Antibody Fv variants against isochorismate lyase

The target is isochorismate lyase from Pseudomonadota, possibly a single domain of it: MTATGEVLDLERMRADVARVLDCAPAEIGDDDNLIDLDLDSMRMLGLVLAWGNTGLPLEFSQLAEHTTLRQWWGVVQTLQAAQRA

The starting design is an antibody Fv with heavy and light variable domains: VH: EVQLLESGGGLVQPGGSLRLSCAASGFTLSSFSMSWVRQAPGKGLEWVSSIFKNGDETKYADSVKGRFTISRDNSKNTLYLQMNSLRAEDTAVYYCARYSRLRDGGGKVMGVWGQGTTVTVSS VL: QAVLTQPASLSASPGASASLTCTLRSGISVGWSYITWYQQKPGSPPQYLLRYYSDSRKQQGSGVPSRFSGSKDASANAGILLISGLQSEDEADYYCMIRDEVGYVFGGGTKLTVL

The two are predicted to dock like this:
């Protein structure tokens, strides 16, 4: 049985955010405002598409309502829990 | 005092090569992401290339991709731009710029600029 | 289709205000973009002025007078640099910049003349 590489966790999300911001994951705090860290709409859409490719029904508007990694993780957790139920 | 000083510009024929240097003083170059921005005579600013402190990842404008290479030598505190297969449209003043840190004011702005070095590509 | 469009020139009187626009192309929303502004005087490199996302999320460059401010016009999909109380030293070229998919893109620049 192959391990699922498509389940997101907070540290994978942190790494993905850091990659699109061209910085180290340690520079992205859970409560940092990602817009102030120069996250623009194009990069946010790229993350939505990349995370949606794991099968997650993630929409741009669901992330755009929030500005922190903690809030985004909450959205992802809710969607993943719904998929497993 | 934080300073950037470009050098290595000059006159070159089409198809030729040049290497630009940007000597940094007053700060450790490897601690910052860096950029090259050019300005053709009488024209606006054009981003050329960046090197990021995250693993020295590099990015290039489409107009120079495959011909230009950004790099740095941290032991000399110097940024480079190797320019190959030069064309007339590469004629410009080339500026070296330092990005601000993400947390110093949010995001990557080019807060420190050198005075530029002129590259002329002409027969 | 340029990513950022700025008018080539603008004139205004000393003491008046100037609004310099930076229009984003279709497909890029100004509402979710930090718009960064640079000033360039003849013979000099550009200088960072400010960046603007919203009234609660903005940054002024060190030493930049408060008469320089940012805003947005959502209906025009544009960032705006407002310069109030125009002075002769404000005569310069002004560039907007955003981060795009690959790196960074500048607008074509606006030459501001103060007469």
């Amino acid at each position: 049985m192959t391990a699922t590489g498509e389940v997101l966790d907070l540290e994978r999300m942190r790494a993905d955010v850091a990659r699109v911001l061209d910085c180290a994951p340690a520079e992205i705090g859970d409560d940092d405002n990602l817009i102030d860290l120069d996250l623009d709409s194009m990069r946010m859409l790229g993350l939505v598409l990349a995370w949606g490719n794991t099968g997650l029904p993630l929409e741009f508007s669901q992330l755009a309502e929030h500005t922190t990694l903690r809030q985004w993780w909450g959205v992802v957790q809710t969607l993943q829990a719904a998929q497993r139920a | 005092e934080v300073q950037l000083l470009e050098s290595g510009g000059g006159l070159v024929q089409p198809g030729g090569s040049l290497r630009l240097s940007c000597a940094a003083s007053g700060f450790t170059l490897s601690s910052f992401s860096m950029s090259w921005v050019r300005q053709a005579p009488g024209k606006g600013l054009e981003w050329v290339s960046s090197i990021f402190k995250n693993g020295d990842e590099t990015k290039y404008a489409d107009s120079v991709k495959g011909r230009f290479t950004i790099s740095r030598d941290n032991s000399k505190n110097t940024l480079y731009l190797q320019m190959n297969s030069l064309r007339a449209e590469d004629t410009a003043v080339y500026y070296c710029a330092r990005y601000s840190r993400l947390r110093d004011g949010g995001g990557k702005v080019m807060g420190v600029w050198g005075q530029g070095t002129t590259v002329t590509v002409s027969s | 289709q340029a990513v950022l469009t700025q008018p080539a020139s603008l004139s205004a009187s000393p003491g008046a205000s100037a609004s310099l626009t930076c229009t984003l192309r279709s497909g890029i929303s100004v509402g979710w973009s930090y718009i960064t502004w640079y000033q360039q005087k003849p013979g000099s490199p550009p200088q960072y002025l400010l960046r603007y996302y919203s009234d609660s999320r903005k940054q002024q460059g060190s030493g930049v007078p408060s008469r320089f401010s940012g805003s947005k016009d959502a209906s025009a999909n544009a960032g705006i640099l407002l310069i109030s109380g125009l002075q002769s030293e404000d005569e310069a070229d002004y560039y907007c910049m955003i981060r795009d998919e690959v790196g960074y893109v500048f607008g074509g620049g606006t030459k501001l003349t103060v007469l």

The site is an acidic surface of helices and loops. At the start, the heavy chain meets target Asp22, Cys23 and Glu27 and reaches across to Asp36 and Leu37. The light chain covers much of the target from Asn33 to Arg43, with arginines paired to target Asp22, Asp36 and Asp38. Antibody residues are marked heavy or light, and numbering runs sequentially along each chain. All structures and binding effects here are computed, and none has been measured. Each variant is built on the current lead, initially the starting design, and compared with it.

The first variant has lysine in place of heavy Gly107 and leucine in place of light Ile28. Predicted affinity falls. The glycine, in CDR-H3, makes a backbone-to-backbone hydrogen bond with target Asp36, while the isoleucine has no steady contact. The variant has no reliable pose, so its contacts are unknown. A side chain may disturb the loop shape that glycine allows, though either replacement could be responsible.

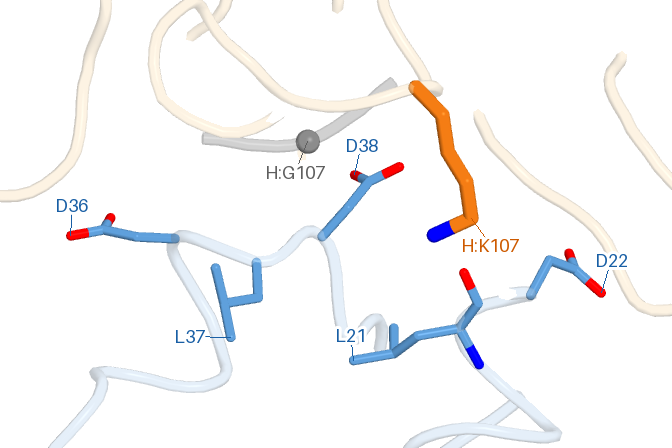
Lysine in place of heavy Gly107, overlaid on the earlier pose near target Asp36 and Leu37, with the old residue gray, the new one orange and the target blue. Here and below, any dashes link polar atoms that lie close in one sampled model; a bond that most other predictions lack is treated as absent in the text.

With histidine in place of heavy Gly107 and phenylalanine in place of light Trp32, predicted affinity also falls. The tryptophan, in CDR-L1, lies against target Ser41, Phe60 and Ala64, and the modelled complex is too uncertain to show whether a smaller ring does the same. A second loss involving heavy Gly107 suggests that glycine suits this position, but neither variant isolates it.

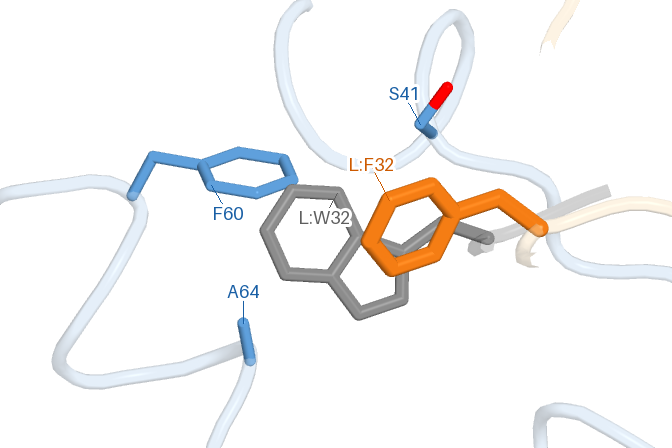
Phenylalanine in place of light Trp32, with target Ser41, Phe60 and Ala64.

Tyrosine in place of heavy Phe52, together with leucine in place of light Arg99, lowers predicted affinity. The phenylalanine rests against target Asp22. The arginine, in CDR-L3, forms salt bridges with target Asp22 and Asp38, hydrogen-bonds to the backbone of Val20, and lies against Leu21 and Arg43. No dependable pose emerges, but a leucine side chain cannot supply any of those polar contacts.

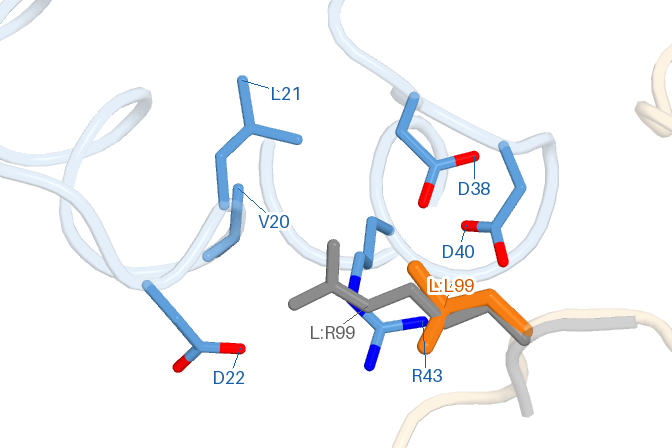
Leucine in place of light Arg99, overlaid on the earlier pose near target Val20, Asp22 and Asp38.

The next variant puts methionine in place of heavy Asn54 and isoleucine in place of light Arg99, and predicted affinity falls. The asparagine, in CDR-H2, touches target Cys23 and hydrogen-bonds to its backbone. The new contacts are unresolved, but both replacements put hydrophobic groups where the target offers polar partners, which may explain the loss.

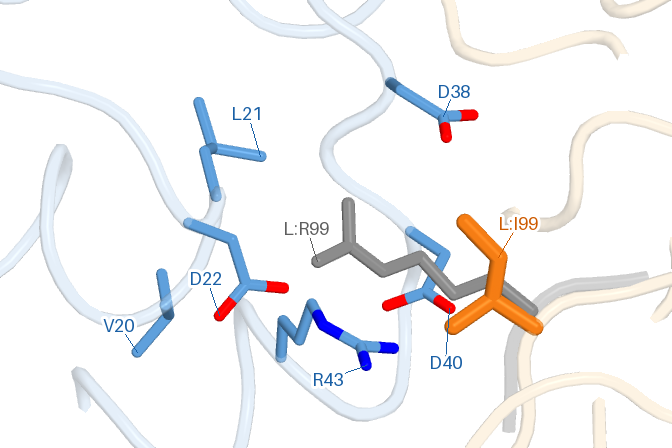
Isoleucine in place of light Arg99, overlaid on the earlier pose near target Leu21, Asp22 and Asp38.

Aspartate in place of heavy Arg103 and isoleucine in place of light Ser29 bring a fall in predicted affinity. The arginine only grazes target Ala26 and Glu27, the serine has no steady partner, and the variant cannot be placed reliably, so contacts explain little. Turning a positive charge negative near an acidic surface is a possible cause.

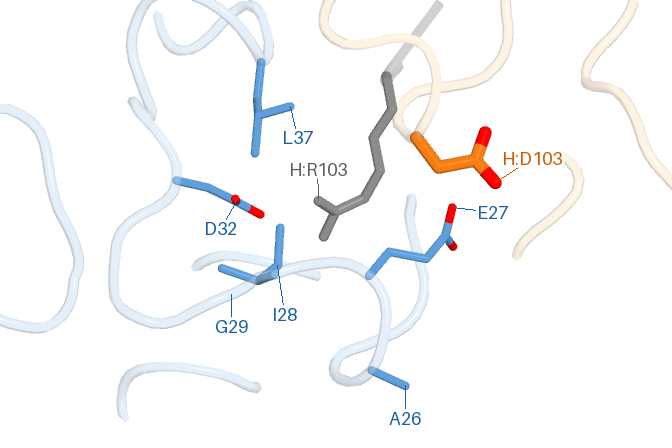
Aspartate in place of heavy Arg103, with target Ala26, Glu27 and Asp32.

With lysine in place of light Arg99 as the only replacement, predicted affinity falls. The charge is preserved, yet the complex has no trustworthy pose. Arginine's broad guanidinium group can probably engage target Asp22, Asp38 and the nearby backbone together in a way that lysine's single amino group cannot.

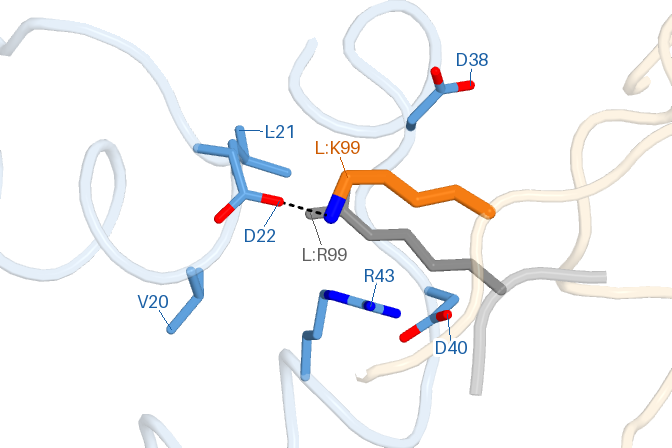
Lysine in place of light Arg99, with target Val20, Asp22 and Asp38.

Glutamine in place of heavy Phe52, again alone, lowers predicted affinity. It removes the CDR-H2 ring that lies against target Asp22, and where the glutamine settles is unclear. A rigid, flat side chain may fit here better than a flexible polar one, even beside a charged residue.

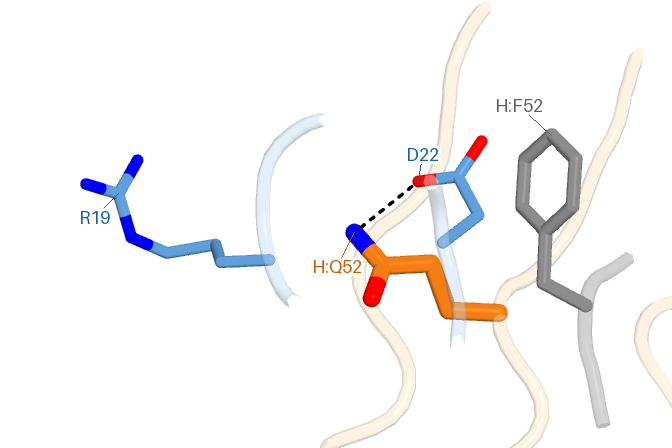
Glutamine in place of heavy Phe52, with target Arg19 and Asp22.

When glycine in place of heavy Arg103 is combined with lysine in place of light Arg57, predicted affinity falls. Light Arg57, in CDR-L2, sits against target Asn33 and forms a salt bridge with Asp36. Lysine may reproduce that arrangement poorly, or glycine may loosen CDR-H3. With two replacements and no reliable pose, the cause stays open.

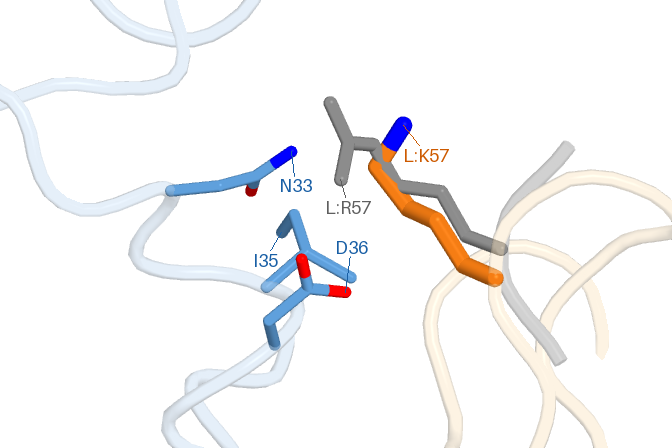
Lysine in place of light Arg57, with target Asn33, Ile35 and Asp36.

Histidine in place of light Ser29 and arginine in place of light Tyr104 leave predicted affinity about the same. Light position 29 has no steady contact before or after, and the arginine, like the tyrosine, only brushes target Asp38. Extra positive charge seems to offer little without a close partner. Neither replacement is kept.

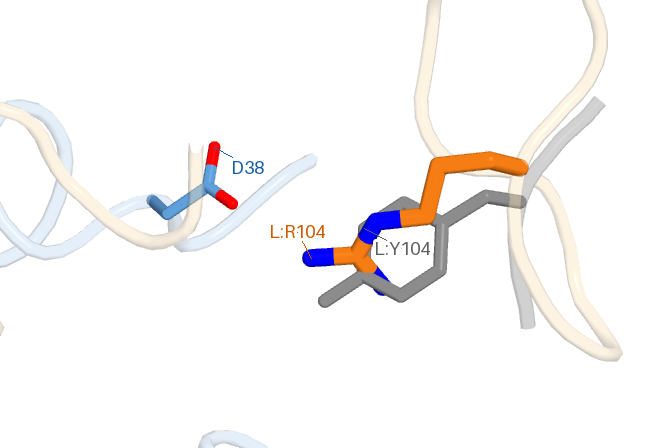
Arginine in place of light Tyr104, with target Asp38.

Tyrosine in place of light Arg99 makes predicted affinity fall. Its contacts cannot be assigned, but a neutral ring cannot form the arginine's salt bridges with target Asp22 and Asp38. Taken with the leucine, isoleucine and lysine variants, this suggests that the position needs both the charge and the shape of arginine.

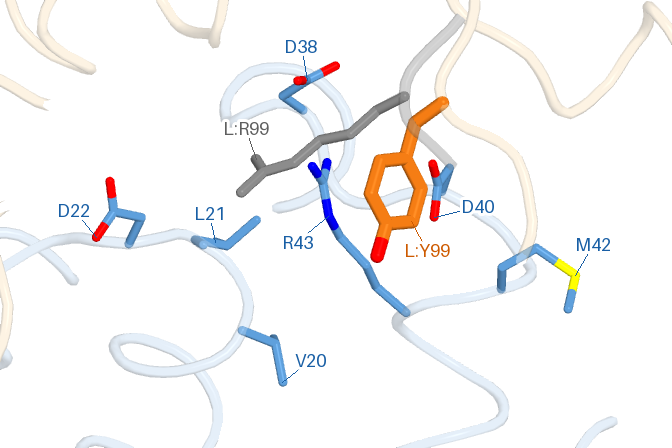
Tyrosine in place of light Arg99, with target Asp22, Asp38 and Arg43.

Another variant has aspartate in place of light Trp32 and aspartate in place of light Glu101. Predicted affinity rises. Light Asp32 gives up the tryptophan's contacts with target Phe60 and Ala64, sits against Asp40 and Ser41, and hydrogen-bonds to both the side chain and the backbone of Ser41. Light Asp101 loses the glutamate's contact with target Met42 and only skims Arg43. Elsewhere, light Arg99 gains a hydrogen bond to the backbone of target Leu21. The new bonds may outweigh the repulsion between light Asp32 and target Asp40, although the two replacements are not tested apart. Both are carried forward in the current lead.

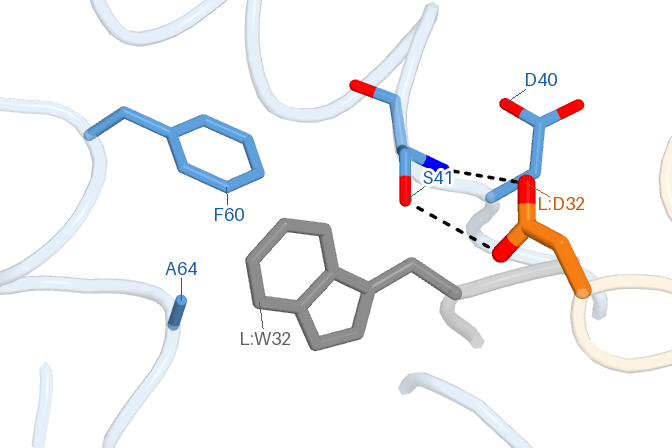
Aspartate in place of light Trp32, with target Asp40, Ser41, Phe60 and Ala64.

With asparagine in place of light Arg57, predicted affinity falls sharply. No reliable pose remains, but asparagine is short and neutral, so it cannot keep the salt bridge to target Asp36 and may not reach Asn33. This single replacement shows that the arginine matters to the prediction, and the earlier lysine variant hints that charge may not be its only contribution.

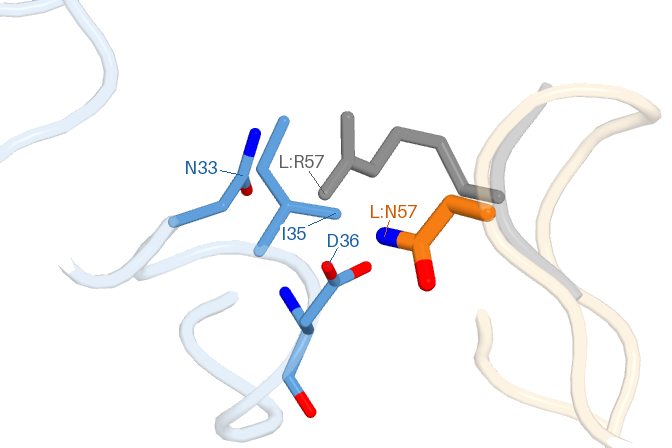
Asparagine in place of light Arg57, overlaid on the earlier pose near target Asn33, Ile35 and Asp36.

Aspartate in place of light Tyr34, paired with leucine in place of light Asp100, also produces a large fall in predicted affinity. The tyrosine lies against target Ile35 and Asp36 and hydrogen-bonds to the latter, while light Asp100 bonds through its backbone to target Arg43. The variant's placement is uncertain. Losing the ring and bringing a negative charge toward target Asp36 is a plausible cause, though the leucine may contribute.

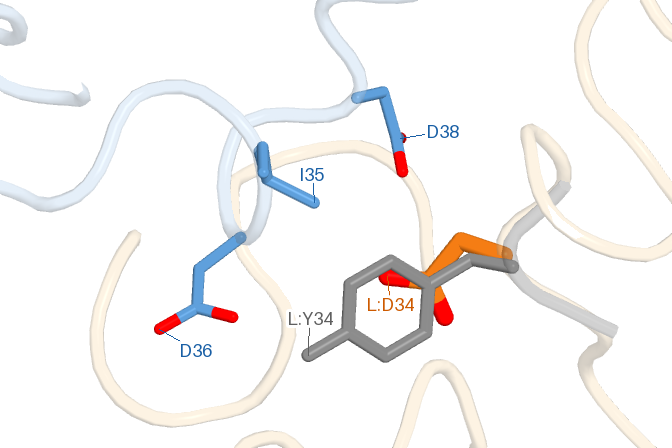
Aspartate in place of light Tyr34, overlaid on the earlier pose near target Ile35, Asp36 and Asp38.

With serine in place of heavy Lys53 and lysine in place of heavy Leu102, predicted affinity rises sharply. Heavy Lys53 lies against target Glu27 but by now lacks the salt bridge it had at the start, and the serine makes a hydrogen bond there instead. In CDR-H3, the leucine's contacts with target Cys23, Glu27 and Leu37 give way to packing and a salt bridge between the lysine and target Asp32. Light Arg99 also regains a salt bridge with target Asp38. Each replacement gives a carboxylate a polar partner, so either could explain the gain. This variant becomes the current lead.

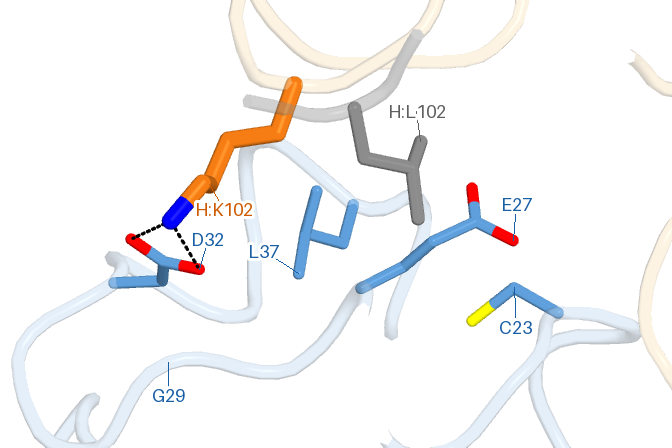
Lysine in place of heavy Leu102, with target Cys23, Glu27, Asp32 and Leu37.

Isoleucine in place of heavy Phe52 and leucine in place of light Asp32 send predicted affinity steeply down. The isoleucine still rests against target Asp22, but the leucine loses both hydrogen bonds to target Ser41 and hardly reaches it. Heavy Asn54 also loses its packing against target Cys23, and heavy Lys108 its bond to the backbone of target Leu21. Hydrogen bonds gained by light Arg99 and light Asp101 apparently do not compensate. The lost bonds to target Ser41 are a likely factor, but the loss of the phenyl ring may matter too.

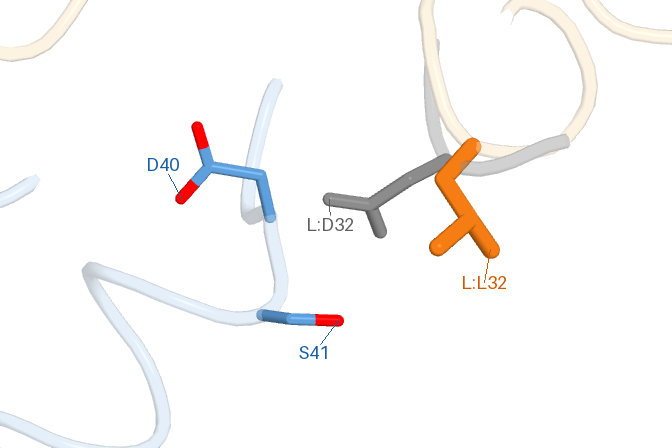
Leucine in place of light Asp32, with target Asp40 and Ser41.

Restoring leucine in place of heavy Lys102 leaves predicted affinity essentially level. The salt bridge with target Asp32 disappears, and the leucine lies against that residue and target Leu37, so packing may make up for it. Because this variant retains heavy Ser53, it points to the serine as the main source of the earlier large gain. The current lead keeps the lysine.

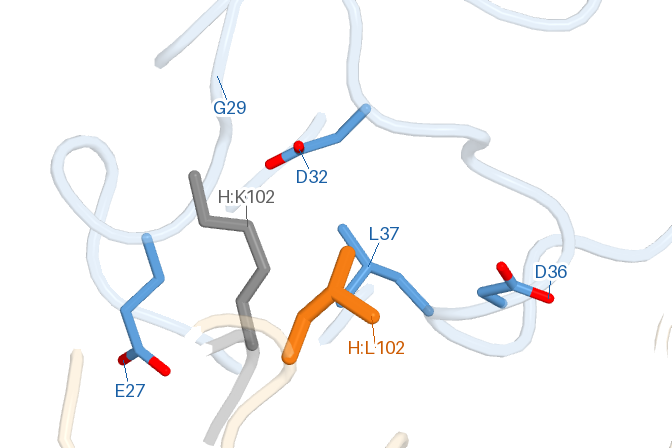
Leucine in place of heavy Lys102, with target Asp32 and Leu37.

Lysine in place of light Ser33 raises predicted affinity. The serine, in CDR-L1, has no steady contact, whereas the longer lysine reaches target Asp40 and forms a salt bridge. That pairing appears to outweigh its closeness to the positive charge of target Arg43, and heavy Lys59 no longer sits near that arginine. The replacement is kept.

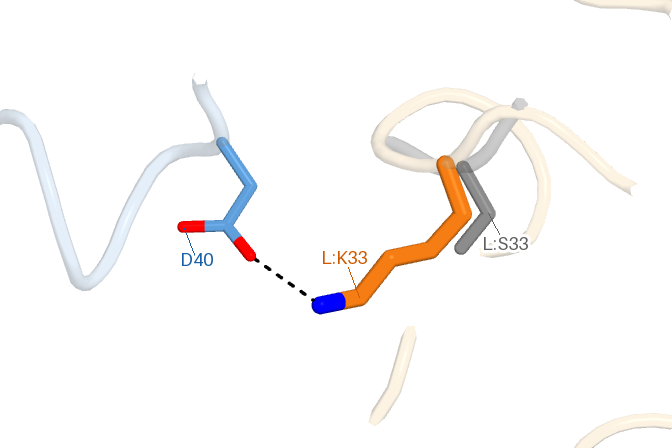
Lysine in place of light Ser33, with target Asp40.

The best design overall carries heavy Ser53 and Lys102 with light Asp32, Lys33 and Asp101. Its predicted affinity is far above that of the start, and its interface is modelled with confidence. Its sequence is: VH: EVQLLESGGGLVQPGGSLRLSCAASGFTLSSFSMSWVRQAPGKGLEWVSSIFSNGDETKYADSVKGRFTISRDNSKNTLYLQMNSLRAEDTAVYYCARYSRKRDGGGKVMGVWGQGTTVTVSS VL: QAVLTQPASLSASPGASASLTCTLRSGISVGDKYITWYQQKPGSPPQYLLRYYSDSRKQQGSGVPSRFSGSKDASANAGILLISGLQSEDEADYYCMIRDDVGYVFGGGTKLTVL

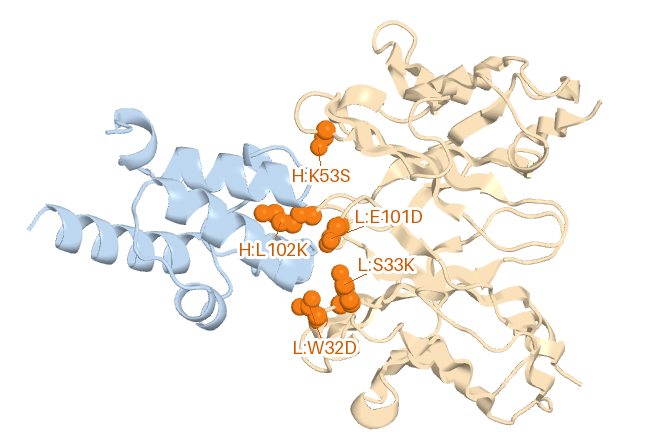
The whole final complex, with the target pale blue, the binder pale orange and the side chains that differ from the start as orange spheres.

Against this target, the predictions favor well-placed positive charges and hydrogen bonds along the acidic loops. The center of the interface calls for arginine at light 99, spanning target Asp22 and Asp38, and at light 57, paired with target Asp36. Light Tyr34 adds a ring and a hydrogen bond at target Ile35 and Asp36, supported by light Arg51 and Tyr53, neither of which is varied here. Around that center, the favored residues are phenylalanine at heavy 52 against target Asp22, serine at heavy 53 for target Glu27, and lysine at light 33 for target Asp40. Paired replacements also suggest a small hydrogen-bond acceptor at light 32 for target Ser41, and glycine at heavy 107. Heavy 102 accepts either lysine or leucine.

The predictions argue against replacing light Arg99, even with lysine, and against shortening light Arg57. Less directly, they disfavor hydrophobic side chains in place of hydrogen-bonding ones, and acidic residues at light 34 or heavy 103. Net charge alone is a poor guide, since the predicted gains come with side chains that reach a specific partner on the target.